# Designing a minibinder for a bacterial NIPSNAP domain-containing protein

The target, a bacterial NIPSNAP domain-containing protein: MDWGLHERKEGAMIVELRTYRLKAGCCEAFLEAFRAKSMPAHAEIGMKIAGPWVSLEEPDTFFFMRGFPDMESREPMKAKFYEGELWKRELEAQLMPMIVSYEVVLVEMREDGVKWT

The starting minibinder: SSSGASAEEEEAAKELIREIMAEILEEQAAKGSEGSFVPDEEKYLTPERMAKFGALSEEQIYEVFAEVAKEYPVGDRYKLYALMNVVLIKLAQ

Predicted complex (target, then binder):
Amino acid sequence: MDWGLHERKEGAMIVELRTYRLKAGCCEAFLEAFRAKSMPAHAEIGMKIAGPWVSLEEPDTFFFMRGFPDMESREPMKAKFYEGELWKRELEAQLMPMIVSYEVVLVEMREDGVKWT
Amino acid sequence: SSSGASAEEEEAAKELIREIMAEILEEQAAKGSEGSFVPDEEKYLTPERMAKFGALSEEQIYEVFAEVAKEYPVGDRYKLYALMNVVLIKLAQ
């Protein structure tokens, strides 16, 4: 494992594998807002999204991927979304009260290895 | 409603939230896990701490967490809201 010495290959991207566990009964409402508002706002900034996928085994749990062209762009692109008017005026208050826990795993993937939306 | 906690109880709850957040953030920095948060209820939400939250109404709990959340960058606000929801779940039991 030469992780610290490995250069990024062309066509590679940085991907967050995200799991959200929500308050009981909140998944449908969360995903409605996620699809209608969060996903288009991510696309406008240039962040890629795959999913969402609802867990078959755990209630009120869903997964998605959020992709970035490289590590250097990740924090600025996220900041653009979270400091934006949609998040500040609407999504923070609407979505965050539903979240019980979340996990993020950061990986490198080939861009063509995922069907992005 | 007359069921709400006093201003002193609200301020004590805010200080408690800040104390818990400091513990969470210190542990996550040590482990390199700042991007995720799965609340460890047994560690962070002792019976003594839960009793302090239990003095507040549900509305007051939303209010004190929301007020404290403004003191943190967005990434850490996710952790406060997750913690808040676990507190509310435990109080409902």

All structures and binding effects here are computed, not measured.

1. The binder's S33, in a loop, has no lasting contact with the target, while G75, in helix 4, grazes target Y102. Briefly: S33->N/G75->A and binding? The prediction improves, and this design becomes the parent for the next swaps. Neither position gains a contact. Alanine may help because it favors a helix more than glycine does.

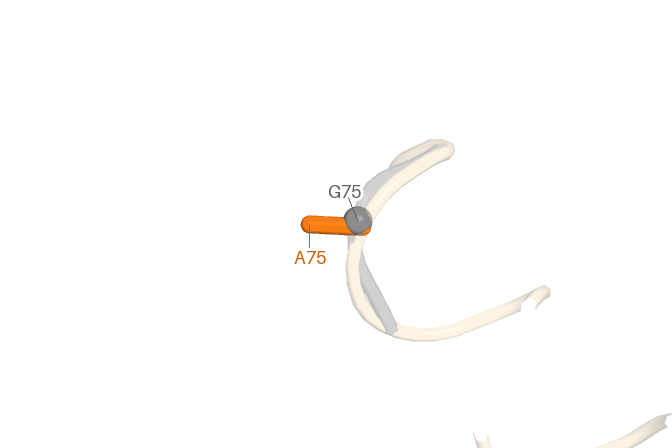
G75->A, with no target residue near enough to draw; close-ups show old side chains in gray, new ones in orange and target residues in blue. Only one of the repeated predictions is pictured each time, with dashes for its possible hydrogen bonds; the text goes by what most predictions agree on, which may be fewer bonds.

2. In helix 4, R77 forms a salt bridge with target E92 and touches M96. Y78 hydrogen-bonds to target Y82 and lies against M96, I99 and Y102, and K79 brushes target Y102. What happens with R77->K/Y78->W/K79->L? Predicted binding decreases sharply. The binder can no longer be placed reliably. Tryptophan may be too bulky here, though any of the swaps could contribute.

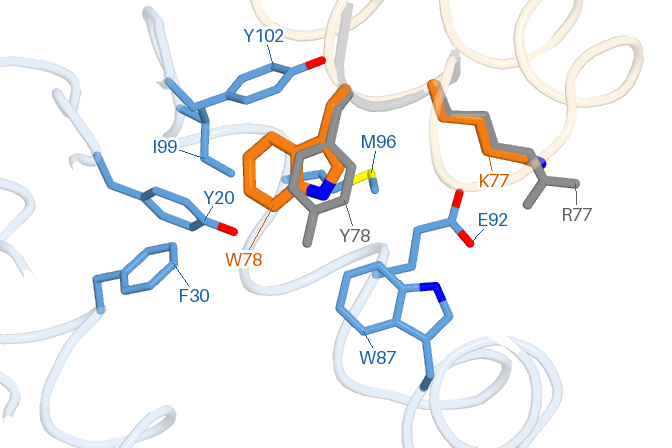
Y78->W/R77->K overlaid on the parent's pose, near target W87, E92, M96 and Y102.

3. The binder's F37 pairs backbones with target Y102, V38 rests on target S101 and E103, and A82 meets target V100. N85 touches target K23 and hydrogen-bonds to the backbone of P97 and I99. Does F37->L/V38->L/A82->F/N85->F strengthen, weaken or preserve binding? It weakens it greatly, by this estimate, leaving no dependable pose. Phenylalanine cannot make asparagine's side-chain hydrogen bonds, and the new rings may crowd the interface.

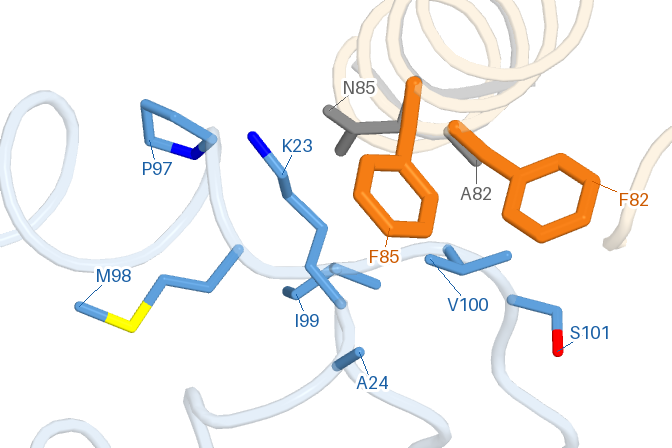
N85->F/A82->F overlaid on the parent's pose, near target K23, P97, I99 and V100.

4. The binder's Y78 hydrogen-bonds to target Y82 and sits among M96, I99 and Y102. If the parent acquires Y78->F, which way would binding move? Upward, the prediction says, and the swap stays. The hydrogen bond goes, but the ring keeps its neighbors and adds target W87, while binder R77 nestles closer to target E92. This largely nonpolar pocket seems to prefer the ring without its hydroxyl.

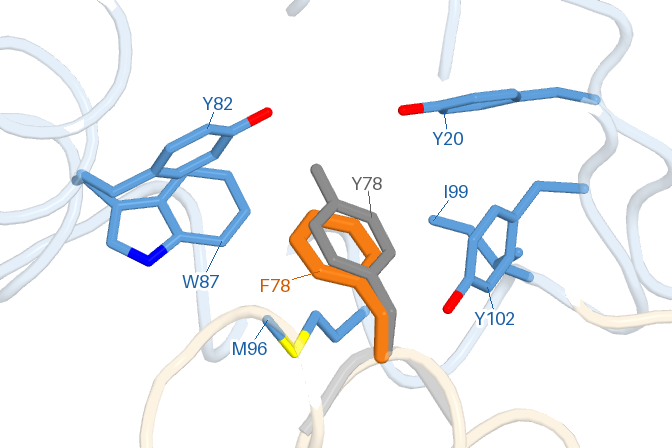
Y78->F among target Y82, W87, M96, I99 and Y102.

5. I24 and E27, in the binder's helix 1, stay clear of the target, while Y62, in helix 3, hydrogen-bonds to target K23. What does I24->V/E27->D/Y62->Q do? It improves predicted binding, and all three carry forward. None of the new residues holds a contact, so the interface does not explain the gain, but the bond to K23 appears dispensable.

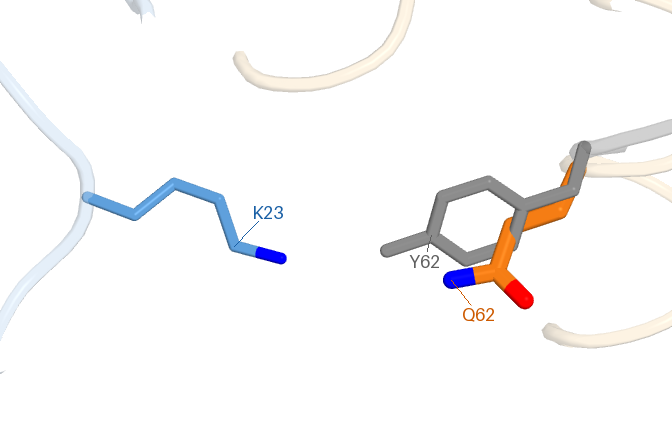
Y62->Q beside target K23.

6. The binder's S1 and A7 make no regular contact, and K79 only skims target Y102. What happens to binding with S1->N/A7->P/K79->Y? It is predicted to decrease. Y79 gains nothing over lysine, while binder R77 and N85 loosen against target E92 and V100, respectively. Proline might also disturb the start of helix 1.

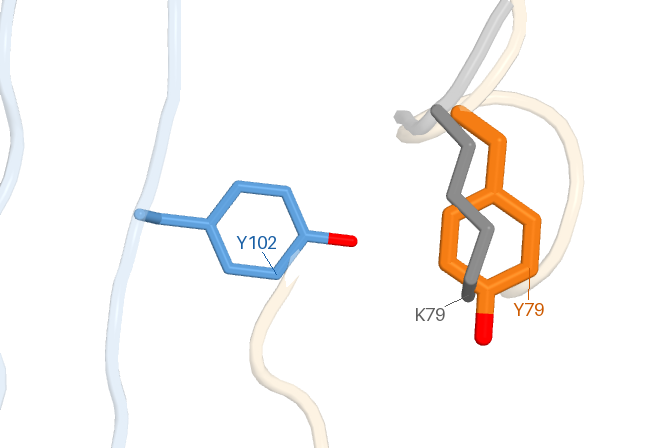
K79->Y beside target Y102.

7. In the binder's loop, F37 pairs with target Y102 and V38 covers S101 and E103. In helix 4, Y81 leans on target M96 and P97, and A82 grazes I99 and V100. Would F37->M/V38->S/Y81->F/A82->S strengthen or weaken binding? It weakens it substantially, by this estimate. M37 keeps the pairing and S82 hydrogen-bonds to the backbone of target V100, but S38 disengages and F81 loses target P97. Binder R77 also sits less snugly. The new bond apparently cannot repay the lost packing.

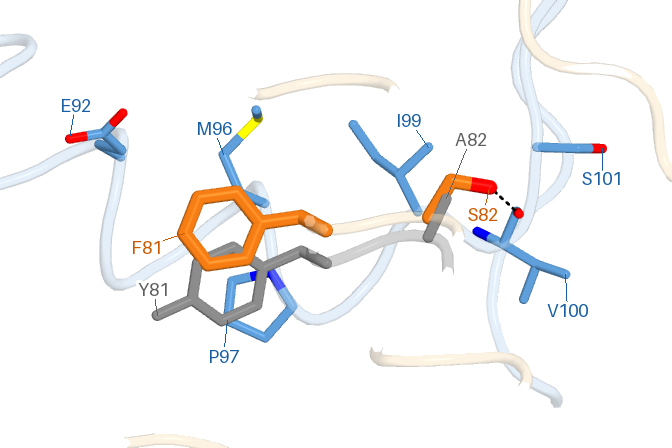
Y81->F/A82->S near target M96, P97, I99 and V100.

8. The binder's A75 brushes target Y102, R77 bridges to target E92, and F78 fills the pocket of Y82, W87, M96, I99 and Y102. Where would A75->Q/R77->K/F78->L take binding? Downward, in the model. Q75 and K77 keep their predecessors' contacts, but L78 reaches only target M96 and Y102. The smaller side chain probably underfills the pocket.

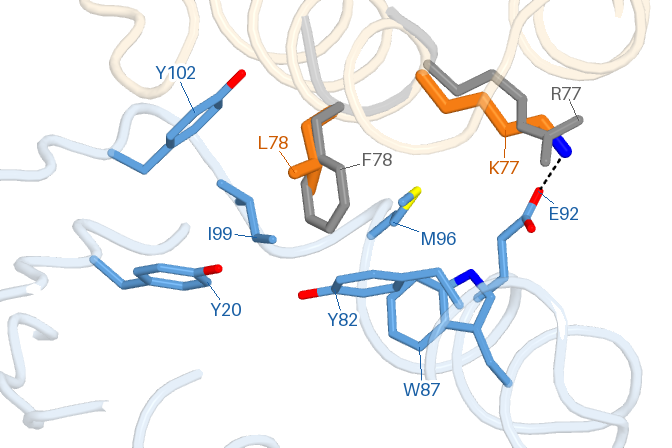
F78->L/R77->K with target Y82, W87, E92, M96 and Y102.

9. The binder's V74, in helix 4, touches target Y82 and W87, and K79 skims target Y102; L25 and A92 have no partner. So, L25->I/V74->Y/K79->R/A92->E and binding? The prediction improves, giving a new parent. Y74 hydrogen-bonds to target E75 and lies along K78, A79 and Y82, while R79 makes a backbone hydrogen bond with target Y102. I25 and E92 remain unengaged. Binder N33, Y81 and N85 gain contacts with target V104, E92 and M96, respectively, though R77 and F78 lose some packing. Tyrosine's reach along the target helix plausibly helps, but its share cannot be separated.

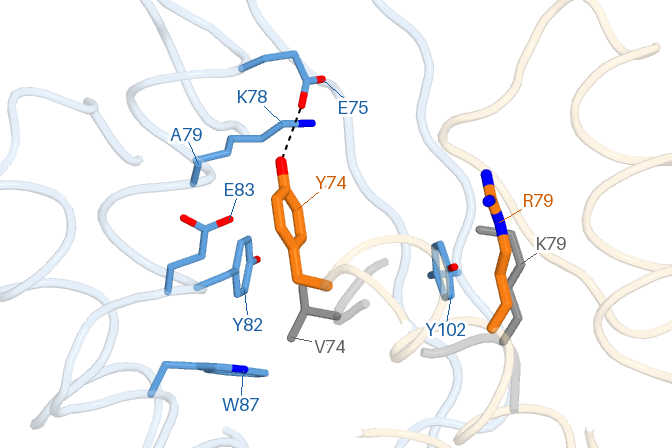
V74->Y/K79->R with target E75, K78, A79, Y82 and Y102.

10. The binder's Y74 now spans target E75, K78, A79 and Y82, and M84 lightly touches target P97. What follows from Y74->A/M84->Q? Computed binding falls steeply. Neither new residue holds on to the target, and binder N33 loses its bond to target V104. Alanine is presumably too short to reach the helix that tyrosine covers.

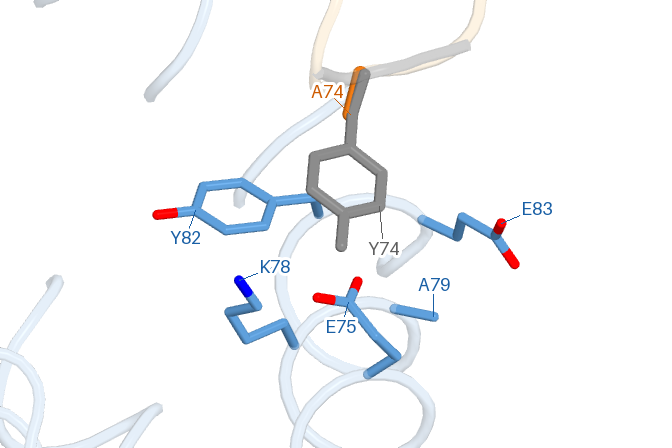
Y74->A opposite target E75, K78, A79 and Y82.

11. The binder's P39 rests on target S101. N85 touches target K23 and P97 and hydrogen-bonds to the backbone of M96 and I99. Does P39->A/N85->H preserve binding, strengthen it or weaken it? It weakens it considerably, by this estimate. A39 loses contact, and N33 releases target V104. H85 touches target K23 and V100 but bonds to the backbone of P97 instead. Asparagine's compact amide may fit this backbone better, and proline may steady the binder's loop.

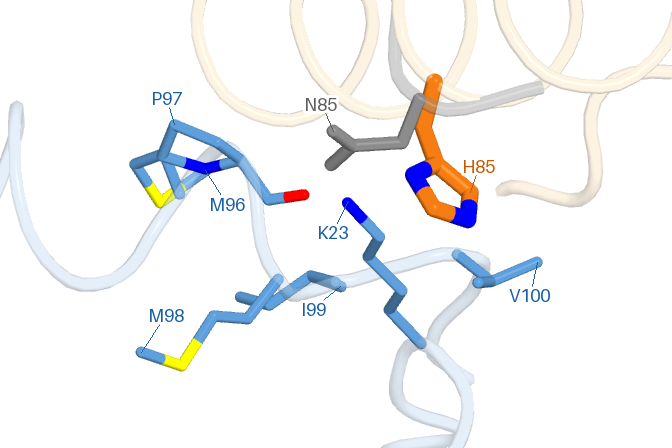
N85->H near target K23, M96, P97, I99 and V100.

12. The binder's A75 grazes target Y102, and F78 sits against Y82, W87, M96 and Y102. Given A75->I/F78->S, which way does binding go? Downward, as modelled. I75 adds nothing, and S78 keeps only target Y102, now with a hydrogen bond. A small polar group seems a poor trade for a ring spanning the pocket.

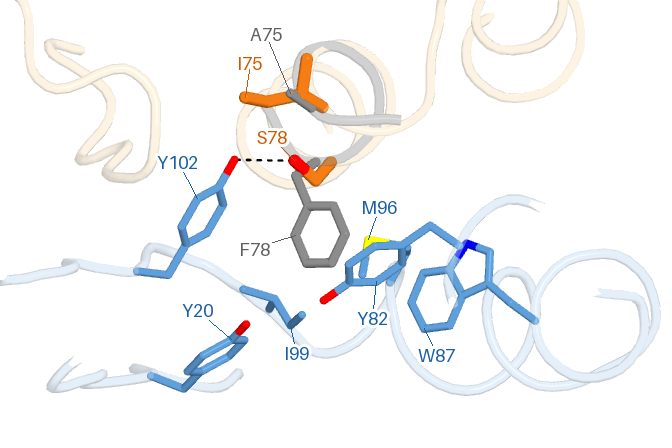
F78->S/A75->I with target Y82, W87, M96 and Y102.

13. The binder's P39 meets target S101, R79 has a backbone bond with target Y102, and L88 just reaches target K23. What about P39->A/R79->L/L88->M? It badly impairs predicted binding. L79 keeps the backbone bond, but A39 and M88 lose touch. Binder V38 also leaves target S101, and N33 leaves V104. The echo of round 11 suggests that proline organizes the loop, though it is never swapped alone.

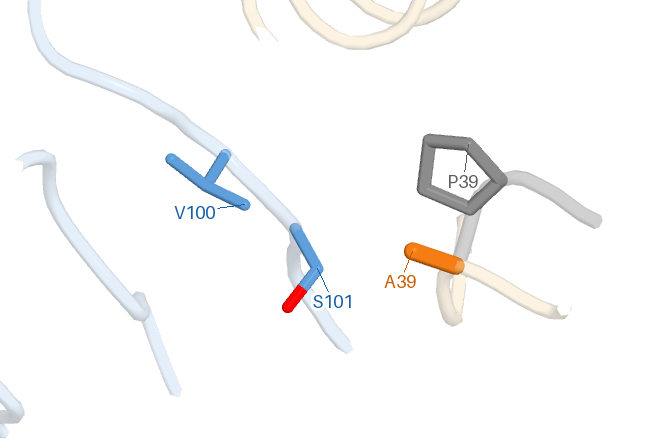
P39->A beside target V100 and S101.

14. The binder's F37 and V38 lie along target S101 to E103, R77 bridges to target E92, and F78 occupies the pocket. What happens with F37->W/V38->A/R77->M/F78->H? Predicted binding decreases heavily. W37 keeps the backbone pairing, but A38 only skims target S101, and binder N33 and P39 let go. M77 touches target W87 and E92 without a salt bridge, and the more polar H78 misses W87. These losses likely outweigh new contacts from binder G35, Y81 and M84.

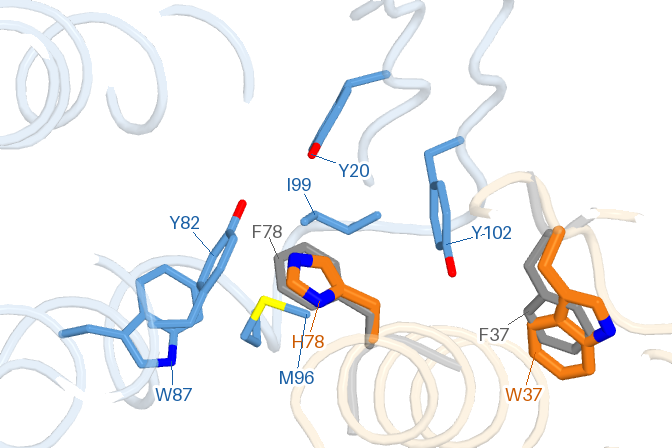
F78->H/F37->W with target Y82, W87, M96 and Y102.

15. The binder's S36, in the loop, lies against target E103 and hydrogen-bonds to the backbone of V104. Would S36->M strengthen, weaken or preserve binding? It weakens it drastically, by this estimate, and no reliable pose emerges. This lone swap points to a need for a small polar residue: methionine has no hydroxyl and may not fit beside the target strand.

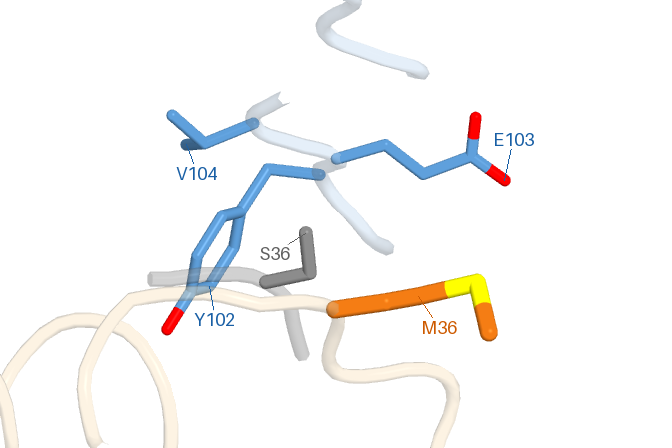
S36->M near target Y102, E103 and V104.

16. The binder's Q62 has no partner, Y74 covers the target helix from E75 to Y82, and F78 fills the neighboring pocket. Where would binding move with Q62->E/Y74->G/F78->M? Far downward, in the prediction. E62 and G74 make no stable contact, M78 loses target Y82 and W87, and N33 releases target V104. Removing both rings probably strips much of helix 4's grip, and glycine may destabilize the helix too.

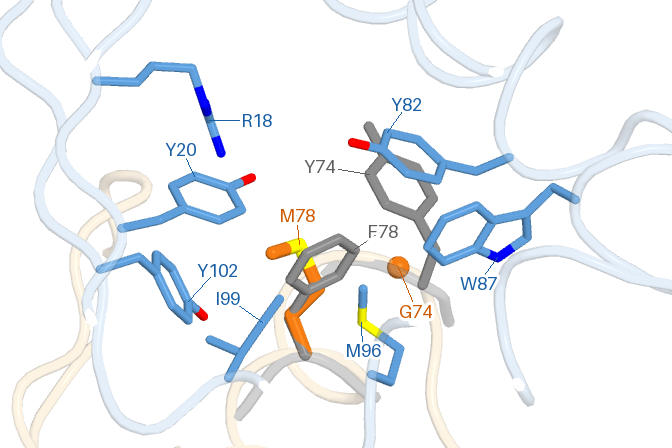
F78->M/Y74->G with target Y82, W87, M96 and Y102.

17. The binder's G35 brushes target Y102 and V104, V38 rests on S101 and E103, and A75 grazes Y102. Briefly: G35->S/V38->Y/A75->D and binding? The prediction is much poorer. S35 and D75 keep their light contacts, but Y38 merely skims target S101, and N33 loses target V104. Tyrosine may be too large to settle where valine does, and aspartate is a weak helix former.

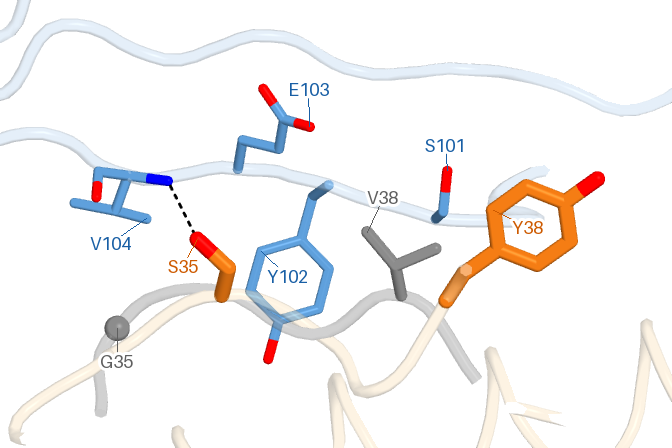
V38->Y/G35->S along target S101, Y102, E103 and V104.

The best design is the one from round 9, which also carries the swaps from rounds 1, 4 and 5. It has a confidently modelled interface and is predicted to bind far better than the start.

Its sequence: SSSGASAEEEEAAKELIREIMAEVIEDQAAKGNEGSFVPDEEKYLTPERMAKFGALSEEQIQEVFAEVAKEYPYADRFRLYALMNVVLIKLEQ

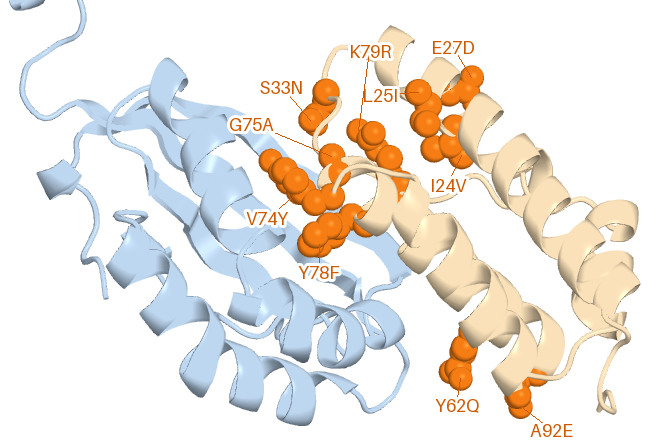
The final complex, with the target in pale blue, the binder in pale orange and side chains changed from the start as orange spheres.

So what does this target want? Along its strand from S101 to V104, the predictions favor a close-fitting binder loop: small polar S36 bonding to the backbone of target V104, F37 pairing with target Y102, and compact V38 and P39 against target S101.

From helix 4, they favor phenylalanine at 78, in the pocket of target Y82, W87, M96 and Y102, and tyrosine at 74, reaching target E75 and its helix. A positive charge at binder 77 complements target E92, binder Y81 covers target E92 and M96, and the amide of binder N85 bonds to the backbone of target M96 and I99.

The predictions argue against methionine at binder 36, shrinking 74, replacing the ring at 78 with a smaller or polar group, resizing 38, losing the proline at 39, and putting rings at 85. Only Y78->F and S36->M are tested alone, so the other preferences are inferences from combined swaps.